Q: A tryptophan, the only one in the target, lies in a loop at this site. The target is a bacterial ThiS family protein, possibly just one domain of it, and the binder is a nanobody.

Target sequence: MKEPVRTTMTVRVRFFAAFRQTFGGKERIFELEEGTTLGRLLERLGDSPARRDEIFAAGEAGKPPALHPHVVVMINGENASARGGWSGELRSGDTVAVFPLMGGG

Starting nanobody: QVQLVESGGGLVQAGGSLRLSCAASGLTISIYDMGWFRQAPGKEREFVAAINRGGGTYYADSVKGRFTISRDNSKNTQYLQMNSLKPEDTAVYYCAAFVREPGSLILPKIYWGQGTQVTVSS

A model of the two together, with the target as the first chain:
């Protein structure tokens, strides 16, 4: 029933620690097409080189991106892998929390 | 078989202290980022503290200056020292390990313990 119905869903992204400054706030509301995956949402967060570099490790053309090693992603307070991980579909009302667990060093 | 076992929870008066322990088996904590989360009834599990493999630490604003995360690699155990406890700290506390599998395409997996109850009475 996809084609005659253009439906969107609302997903909240919550930012922690340094990401609050990187993304300009504690959270951002996204209106997404139904069927949008966690991976597609994360790619949309990288909408500038600086934001992309904070979320993703340097990648190779033609390959799926890899998260920066110190980035943790949770959905509704649970492990993103329990919701299908990178390819898992988001649902309306989901809260995606993104943490940069980078050490001071 | 990864297991994380929390201990040290209990009932304590406001202003008191508790030290939580998380003993790990099936993984070596020194090579992973580790953390503590908590969940009060009716609420989402929330971040409390983390310690990365390089020793850097992070805390939620609500526990600033009161809680200290640490680990003893020789005992494969991480700790959460909780001082100046408030009734708002009442929750089940969970140990977490953030495990990155080989291959840059896979999100980090979070292993959880079963949790330990902390109850702070006024």

How does the starting design sit?

A: All structures and outcomes here are computer predictions, with no assay behind them. Numbering is sequential along each chain, not an antibody scheme. The binder's framework residues Phe37, Phe47 and Trp112 cover target Met74 and Phe99, and its Asp61 forms a salt bridge with target Arg20. CDR2 lies against target Leu101 and Met102, while CDR3 reaches target Leu67, Pro69 and Val72. Every edit is to the binder, and the baseline is the best design so far.

Q: What does the first trial, Asp33Leu with Ala50Ser, do?

A: Predicted affinity is lower. Asp33 in CDR1 hydrogen-bonds to target His70, and Ala50 in CDR2 touches target Leu101. The edited binder has no reliable placement. Leucine cannot make that hydrogen bond and serine puts a hydroxyl beside a nonpolar group, so either could be responsible.

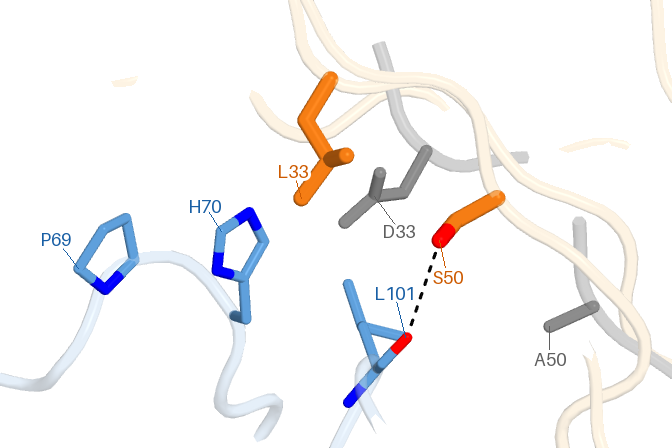
Asp33Leu and Ala50Ser near target His70 and Leu101, with old side chains gray, new ones orange and target residues blue. Dashes in these pictures mark polar contacts in a single prediction; the text follows the consensus of the predictions, so the two can differ.

Q: And Ser104Asn, Leu107Pro and Pro108Ile in CDR3?

A: The modelled interaction gets much stronger, and all three enter the baseline. Pro107 rests on target Leu67 and Pro69, giving up leucine's reach to Val73 and Gly85. Ile108 settles against target Pro69, His70 and Val72, where proline made little contact. Residue 104 still only grazes target Ala66. Binder Leu105 gains a backbone hydrogen bond to target Leu67, and binder Glu44 a salt bridge to target Arg14. Moving the rigid proline may reshape the loop to fit.

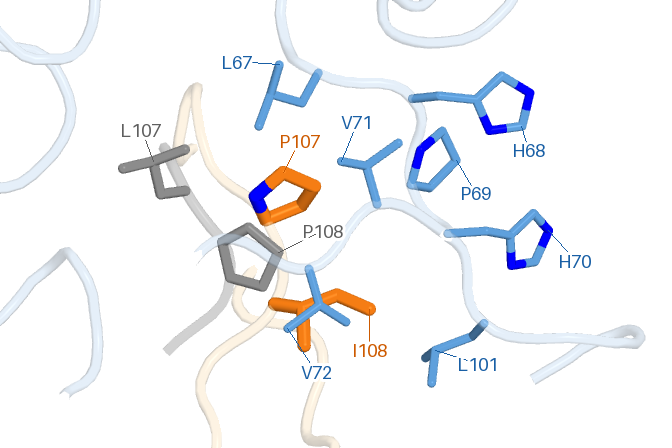
Leu107Pro and Pro108Ile beside target Leu67, Pro69, His70 and Val72.

Q: What about Arg100Tyr, Asn104Leu and Ile106Ala?

A: This is expected to be a far weaker binder. In the baseline, Arg100 hydrogen-bonds to the backbone of target Pro69, and Ile106 nestles among target Leu38, Leu67, Gly85 and Trp86. Alanine probably fills that space poorly, but with no dependable pose the cause stays open.

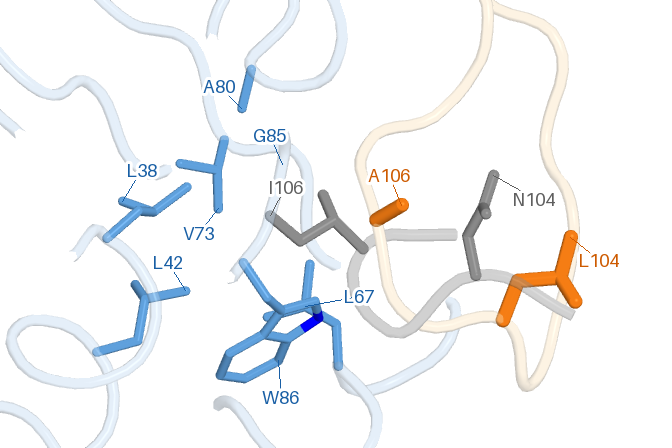
Ile106Ala and Asn104Leu with target Leu38, Leu67, Gly85 and Trp86.

Q: How do Pro107Phe, Ile108Lys and Ile110Leu fare?

A: Predicted affinity is much lower, and the complex is uncertain. The edits replace the loop's proline, put a charge where Ile108 meets target Pro69 and Val72, and reshape residue 110, which lies against target Val72, Met74 and Asn79. Any of these might spoil the fit.

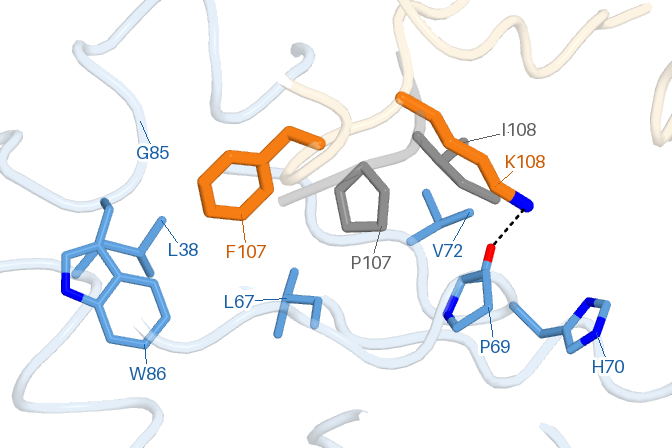
Pro107Phe and Ile108Lys near target Leu67, Pro69 and Val72.

Q: Lys109Leu with Ile110Tyr?

A: The modelled interaction gets far weaker, again without a trustworthy pose. Lys109 only brushes target Asn79, whereas Ile110 hydrogen-bonds to it through its backbone and covers target Val72 and Met74. Tyrosine may be too bulky there.

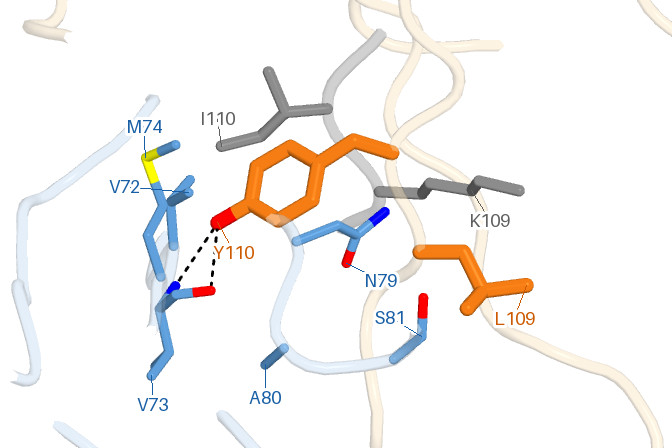
Ile110Tyr and Lys109Leu by target Val72, Met74 and Asn79.

Q: What comes of Tyr58Phe, Asn104Ser and Pro107Leu?

A: A much weaker binder is expected. Residue 58 shifts from target Met102 to Leu101, and Ser104 has no lasting contact. Leu107 reaches target Leu67, Ala80 and Gly85, but binder Ile106 loses target Leu38 and Gly85, and binder Leu105 loses its backbone hydrogen bond. Leucine at 107 may displace its neighbours.

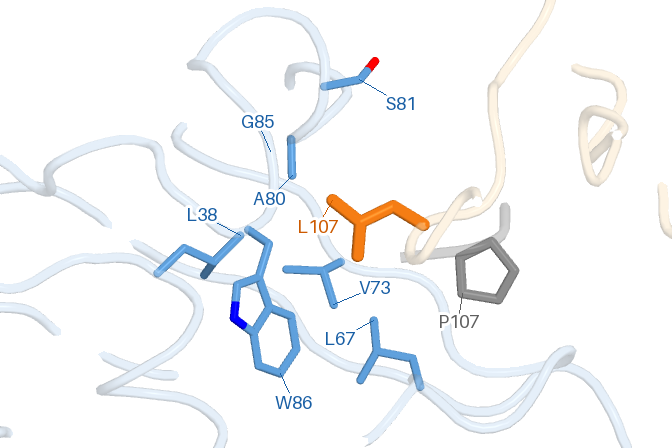
Pro107Leu among target Leu67, Ala80 and Gly85.

Q: And Gly56Ser with Pro107Asn?

A: Predicted affinity is far lower. Residue 56 has no stable contact either way. Asn107 merely skims target Pro69, where proline sat against both Leu67 and Pro69. A polar, more flexible residue seems ill suited here, although losing the glycine could matter too.

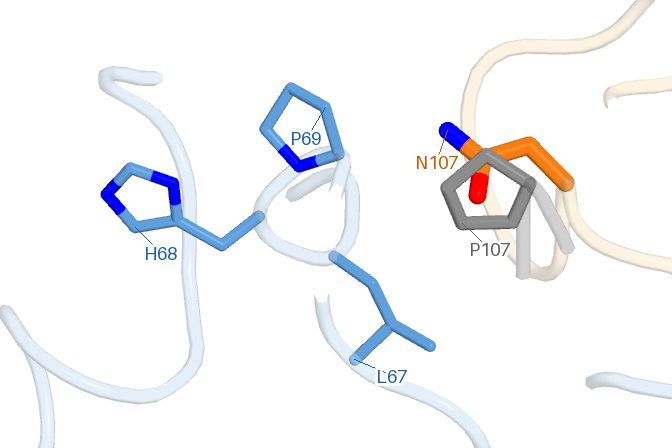
Pro107Asn next to target Leu67, His68 and Pro69.

Q: What happens with Asn52Leu and Asn104Leu?

A: The modelled interaction gets stronger, and both are kept. Asn52 in CDR2 hardly reached the target's tail, while leucine lies against its Leu101, Met102 and Gly103. Residue 104 still just grazes target Ala66. Nonpolar packing at 52 is the likelier explanation, though the edits are not separated.

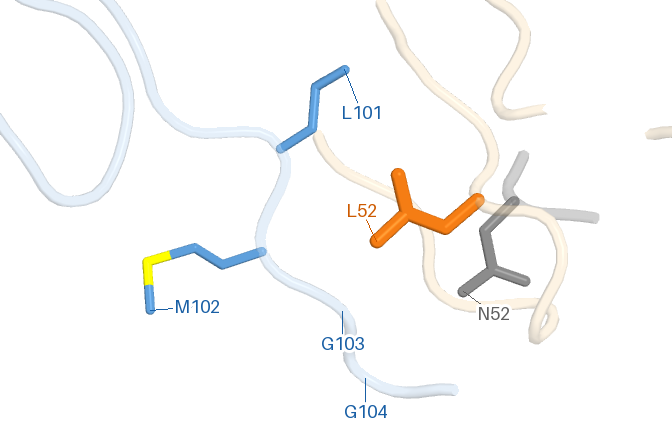
Asn52Leu alongside target Leu101, Met102 and Gly103.

Q: Thr28Ile, Gly54Lys and Pro102Arg?

A: Predicted affinity is about the same, so the baseline stays. None of the new side chains holds a contact, and of the old residues only Gly54 even brushed the target, at Gly105. Binder Tyr58 gains contact with target Gly103, to no evident benefit.

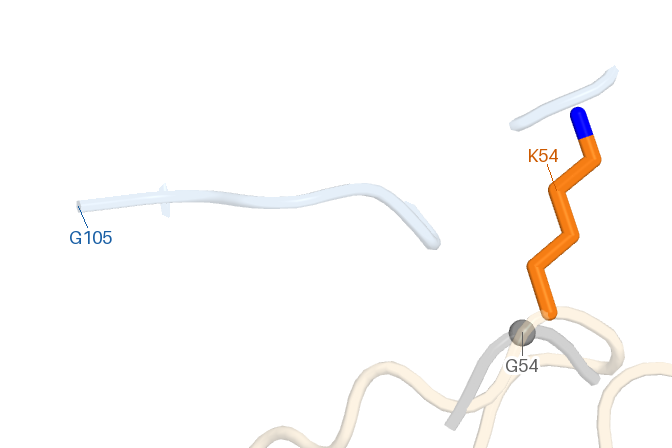
Gly54Lys near target Gly105.

Q: How about Leu105Tyr and Ile106Gln?

A: The design is expected to be a far weaker binder. Tyr105 keeps target Ala66 and Trp86 but trades the backbone hydrogen bond with Leu67 for one to Pro65. Gln106 scarcely reaches target Leu67, and loses isoleucine's contacts with Gly85 and Trp86. An amide probably suits this nonpolar patch badly.

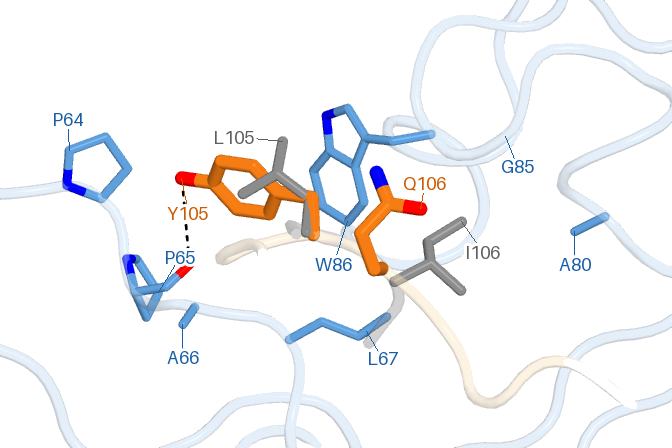
Leu105Tyr and Ile106Gln with target Pro65, Ala66, Leu67 and Trp86.

Q: Leu52Asn together with Ile108Pro?

A: The modelled interaction gets much weaker, and no pose can be trusted. Both edits restore starting residues, removing the leucine that covers target Leu101 and Met102 and the isoleucine that covers target Pro69, His70 and Val72. Consecutive prolines at 107 and 108 may also strain the loop.

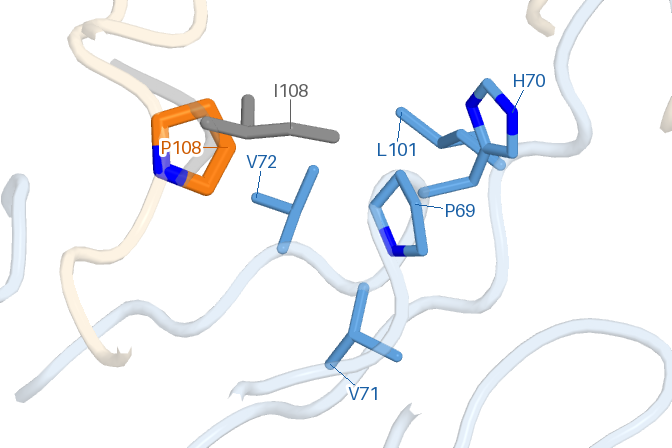
Ile108Pro by target Pro69, His70 and Val72.

Q: What do Leu104Pro and Leu105Phe do?

A: Predicted affinity is much lower. Pro104 now meets target Ala66 and takes over the backbone hydrogen bond to Leu67, while Phe105 lies on target Pro65, Ala66 and Trp86. Binder Ile106 loses target Leu67 and Gly85, suggesting that the loop has slipped out of register.

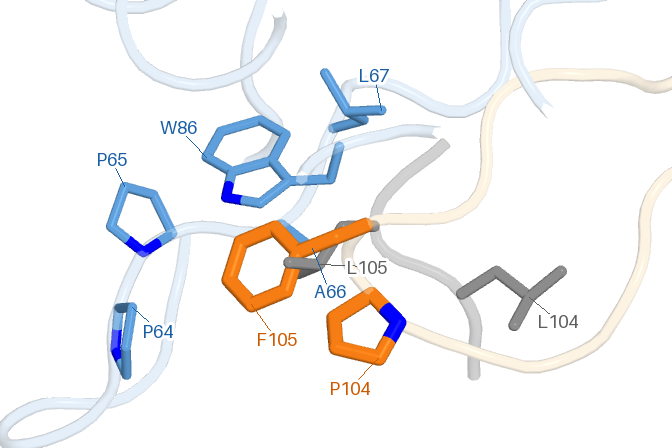
Leu105Phe and Leu104Pro near target Ala66, Leu67 and Trp86.

Q: And Tyr58Met with Leu105Pro?

A: This is expected to be a stronger binder, and it becomes the baseline. Met58 gives up tyrosine's hydrogen bond to the backbone of target Met102 but touches both Leu101 and Met102. Pro105 loses target Pro64 and Ala66 while keeping Trp86 and the backbone bond to Leu67. Flexible methionine may fit the tail better, or proline may steady the loop.

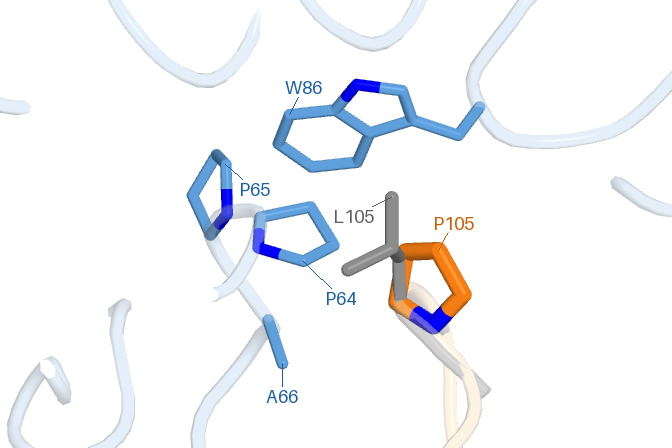
Leu105Pro beside target Pro64, Ala66 and Trp86.

Q: What follows from Met58Tyr and Pro107Gly?

A: The modelled interaction gets weaker. Tyr58 leaves target Met102, touching Ala17 and Leu101 and hydrogen-bonding to the backbone of Pro100. Gly107 loses proline's contact with target Leu67 and probably loosens the loop. The cost cannot be split between them.

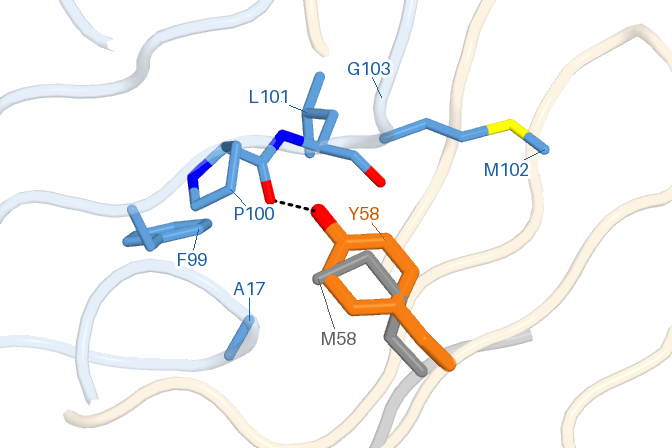
Met58Tyr with target Ala17, Pro100, Leu101 and Met102.

Q: Thr57Ser, Leu104Phe and Lys109Pro?

A: Predicted affinity is far lower. Residue 57 loses its backbone hydrogen bond to target Gly104, and residues 104 and 109 lose their faint contacts. The binder's Glu44 and Arg45 also lose salt bridges to target Arg14 and Glu78. Such distant changes suggest that the whole nanobody shifts.

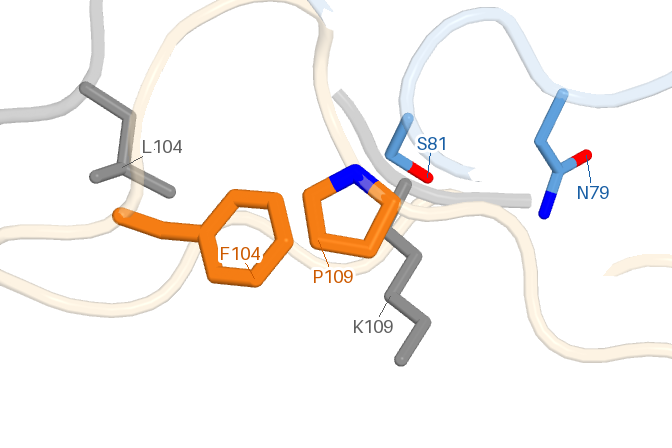
Leu104Phe and Lys109Pro with target Asn79 and Ser81.

Q: What about Arg100Tyr with Ile108Pro?

A: A far weaker binder is expected, with no reliable placement. Both original residues engage target Pro69, Arg100 by a hydrogen bond and Ile108 by packing. Each edit has also appeared in an earlier design without a dependable pose, but neither appears alone.

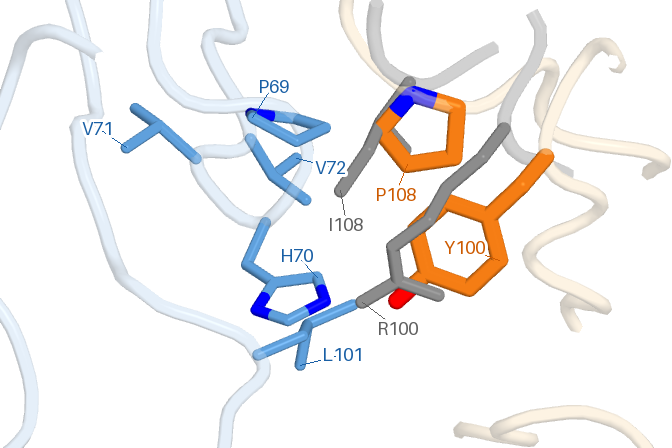
Ile108Pro and Arg100Tyr around target Pro69, His70 and Val72.

Q: Gly56Ser and Ile108Phe?

A: The modelled interaction gets much weaker. Ser56 now rests against target Gly103, and Phe108 adds target Val71 and Leu101 to isoleucine's contacts. However, binder Asp33 loses target Leu101, and the framework loses its bonds to target Arg14 and Gly77. The ring may wedge the partners apart, though the serine could contribute.

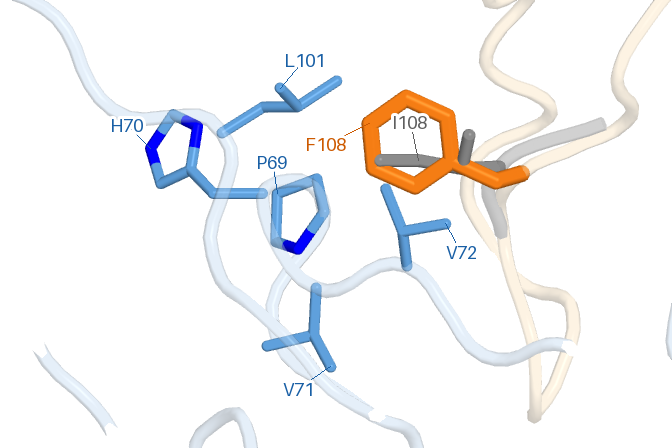
Ile108Phe against target Pro69, Val71, Val72 and Leu101.

Q: How do Leu52Asn, Met58Tyr and Ile108Gln turn out?

A: Predicted affinity is much lower. Asn52 and Tyr58 hydrogen-bond to the backbone of target Met102, but both let go of Leu101. Gln108 hydrogen-bonds to the backbone of target Pro69 and keeps Val72, losing His70. The added hydrogen bonds apparently do not repay the lost nonpolar packing.

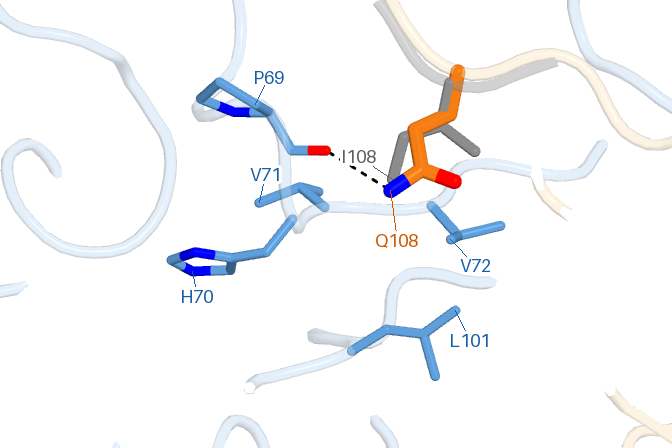
Ile108Gln near target Pro69, His70 and Val72.

Q: And Phe98Val with Pro105Met?

A: The modelled interaction is essentially unchanged, so neither is kept. Val98 retains target Leu101 but loses Val72. Met105 adds target Pro64 and Ala66 while preserving Trp86 and the backbone bond to Leu67. Both edits may be tolerated, or their effects may cancel.

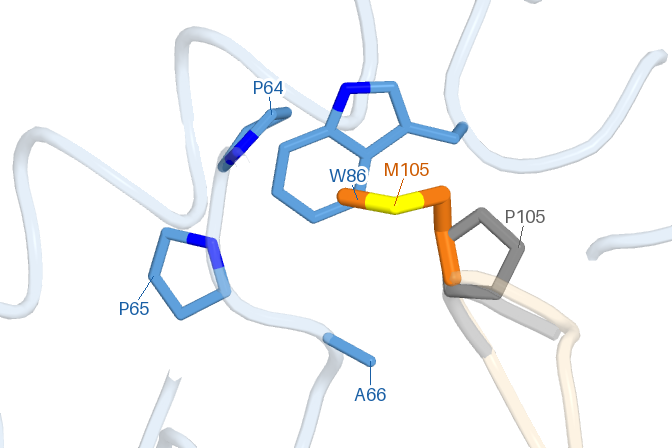
Pro105Met with target Pro64, Ala66 and Trp86.

Q: Which design is best overall?

A: The one carrying Asn52Leu, Tyr58Met, Ser104Leu, Leu105Pro, Leu107Pro and Pro108Ile. Its predicted affinity is far higher than at the start, and its modelled interface is confident.

Final nanobody: QVQLVESGGGLVQAGGSLRLSCAASGLTISIYDMGWFRQAPGKEREFVAAILRGGGTMYADSVKGRFTISRDNSKNTQYLQMNSLKPEDTAVYYCAAFVREPGLPIPIKIYWGQGTQVTVSS

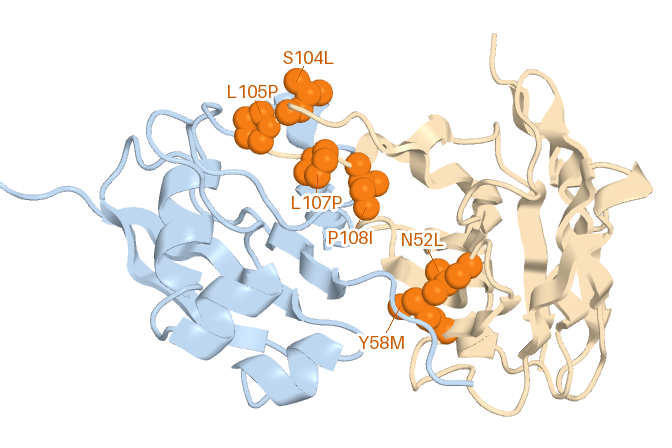
The final complex, with the target pale blue, the binder pale orange and side chains that differ from the start as orange spheres.

Q: What does this target want from a binder?

A: The predictions favor nonpolar side chains of moderate size on a well-shaped CDR3, though edits made in groups leave individual credit uncertain. That means Ile106 against target Leu67 and Trp86, Pro107 beside target Leu67, Ile108 on target Pro69, His70 and Val72, and Ile110 on target Met74 and Asn79. Binder position 105 can be proline, methionine or leucine, each keeping the backbone bond to target Leu67.

In CDR2, they favor Leu52 and Met58 over target Leu101 and Met102. The best design also keeps its framework aromatics on target Met74 and Phe99, Arg100 bonded to target Pro69, and salt bridges from Glu44, Arg45 and Asp61 to target Arg14, Glu78 and Arg20.

The predictions argue against aromatic rings at binder positions 105, 107, 108 and 110, polar residues at 106 to 108, and trading nonpolar packing for extra hydrogen bonds.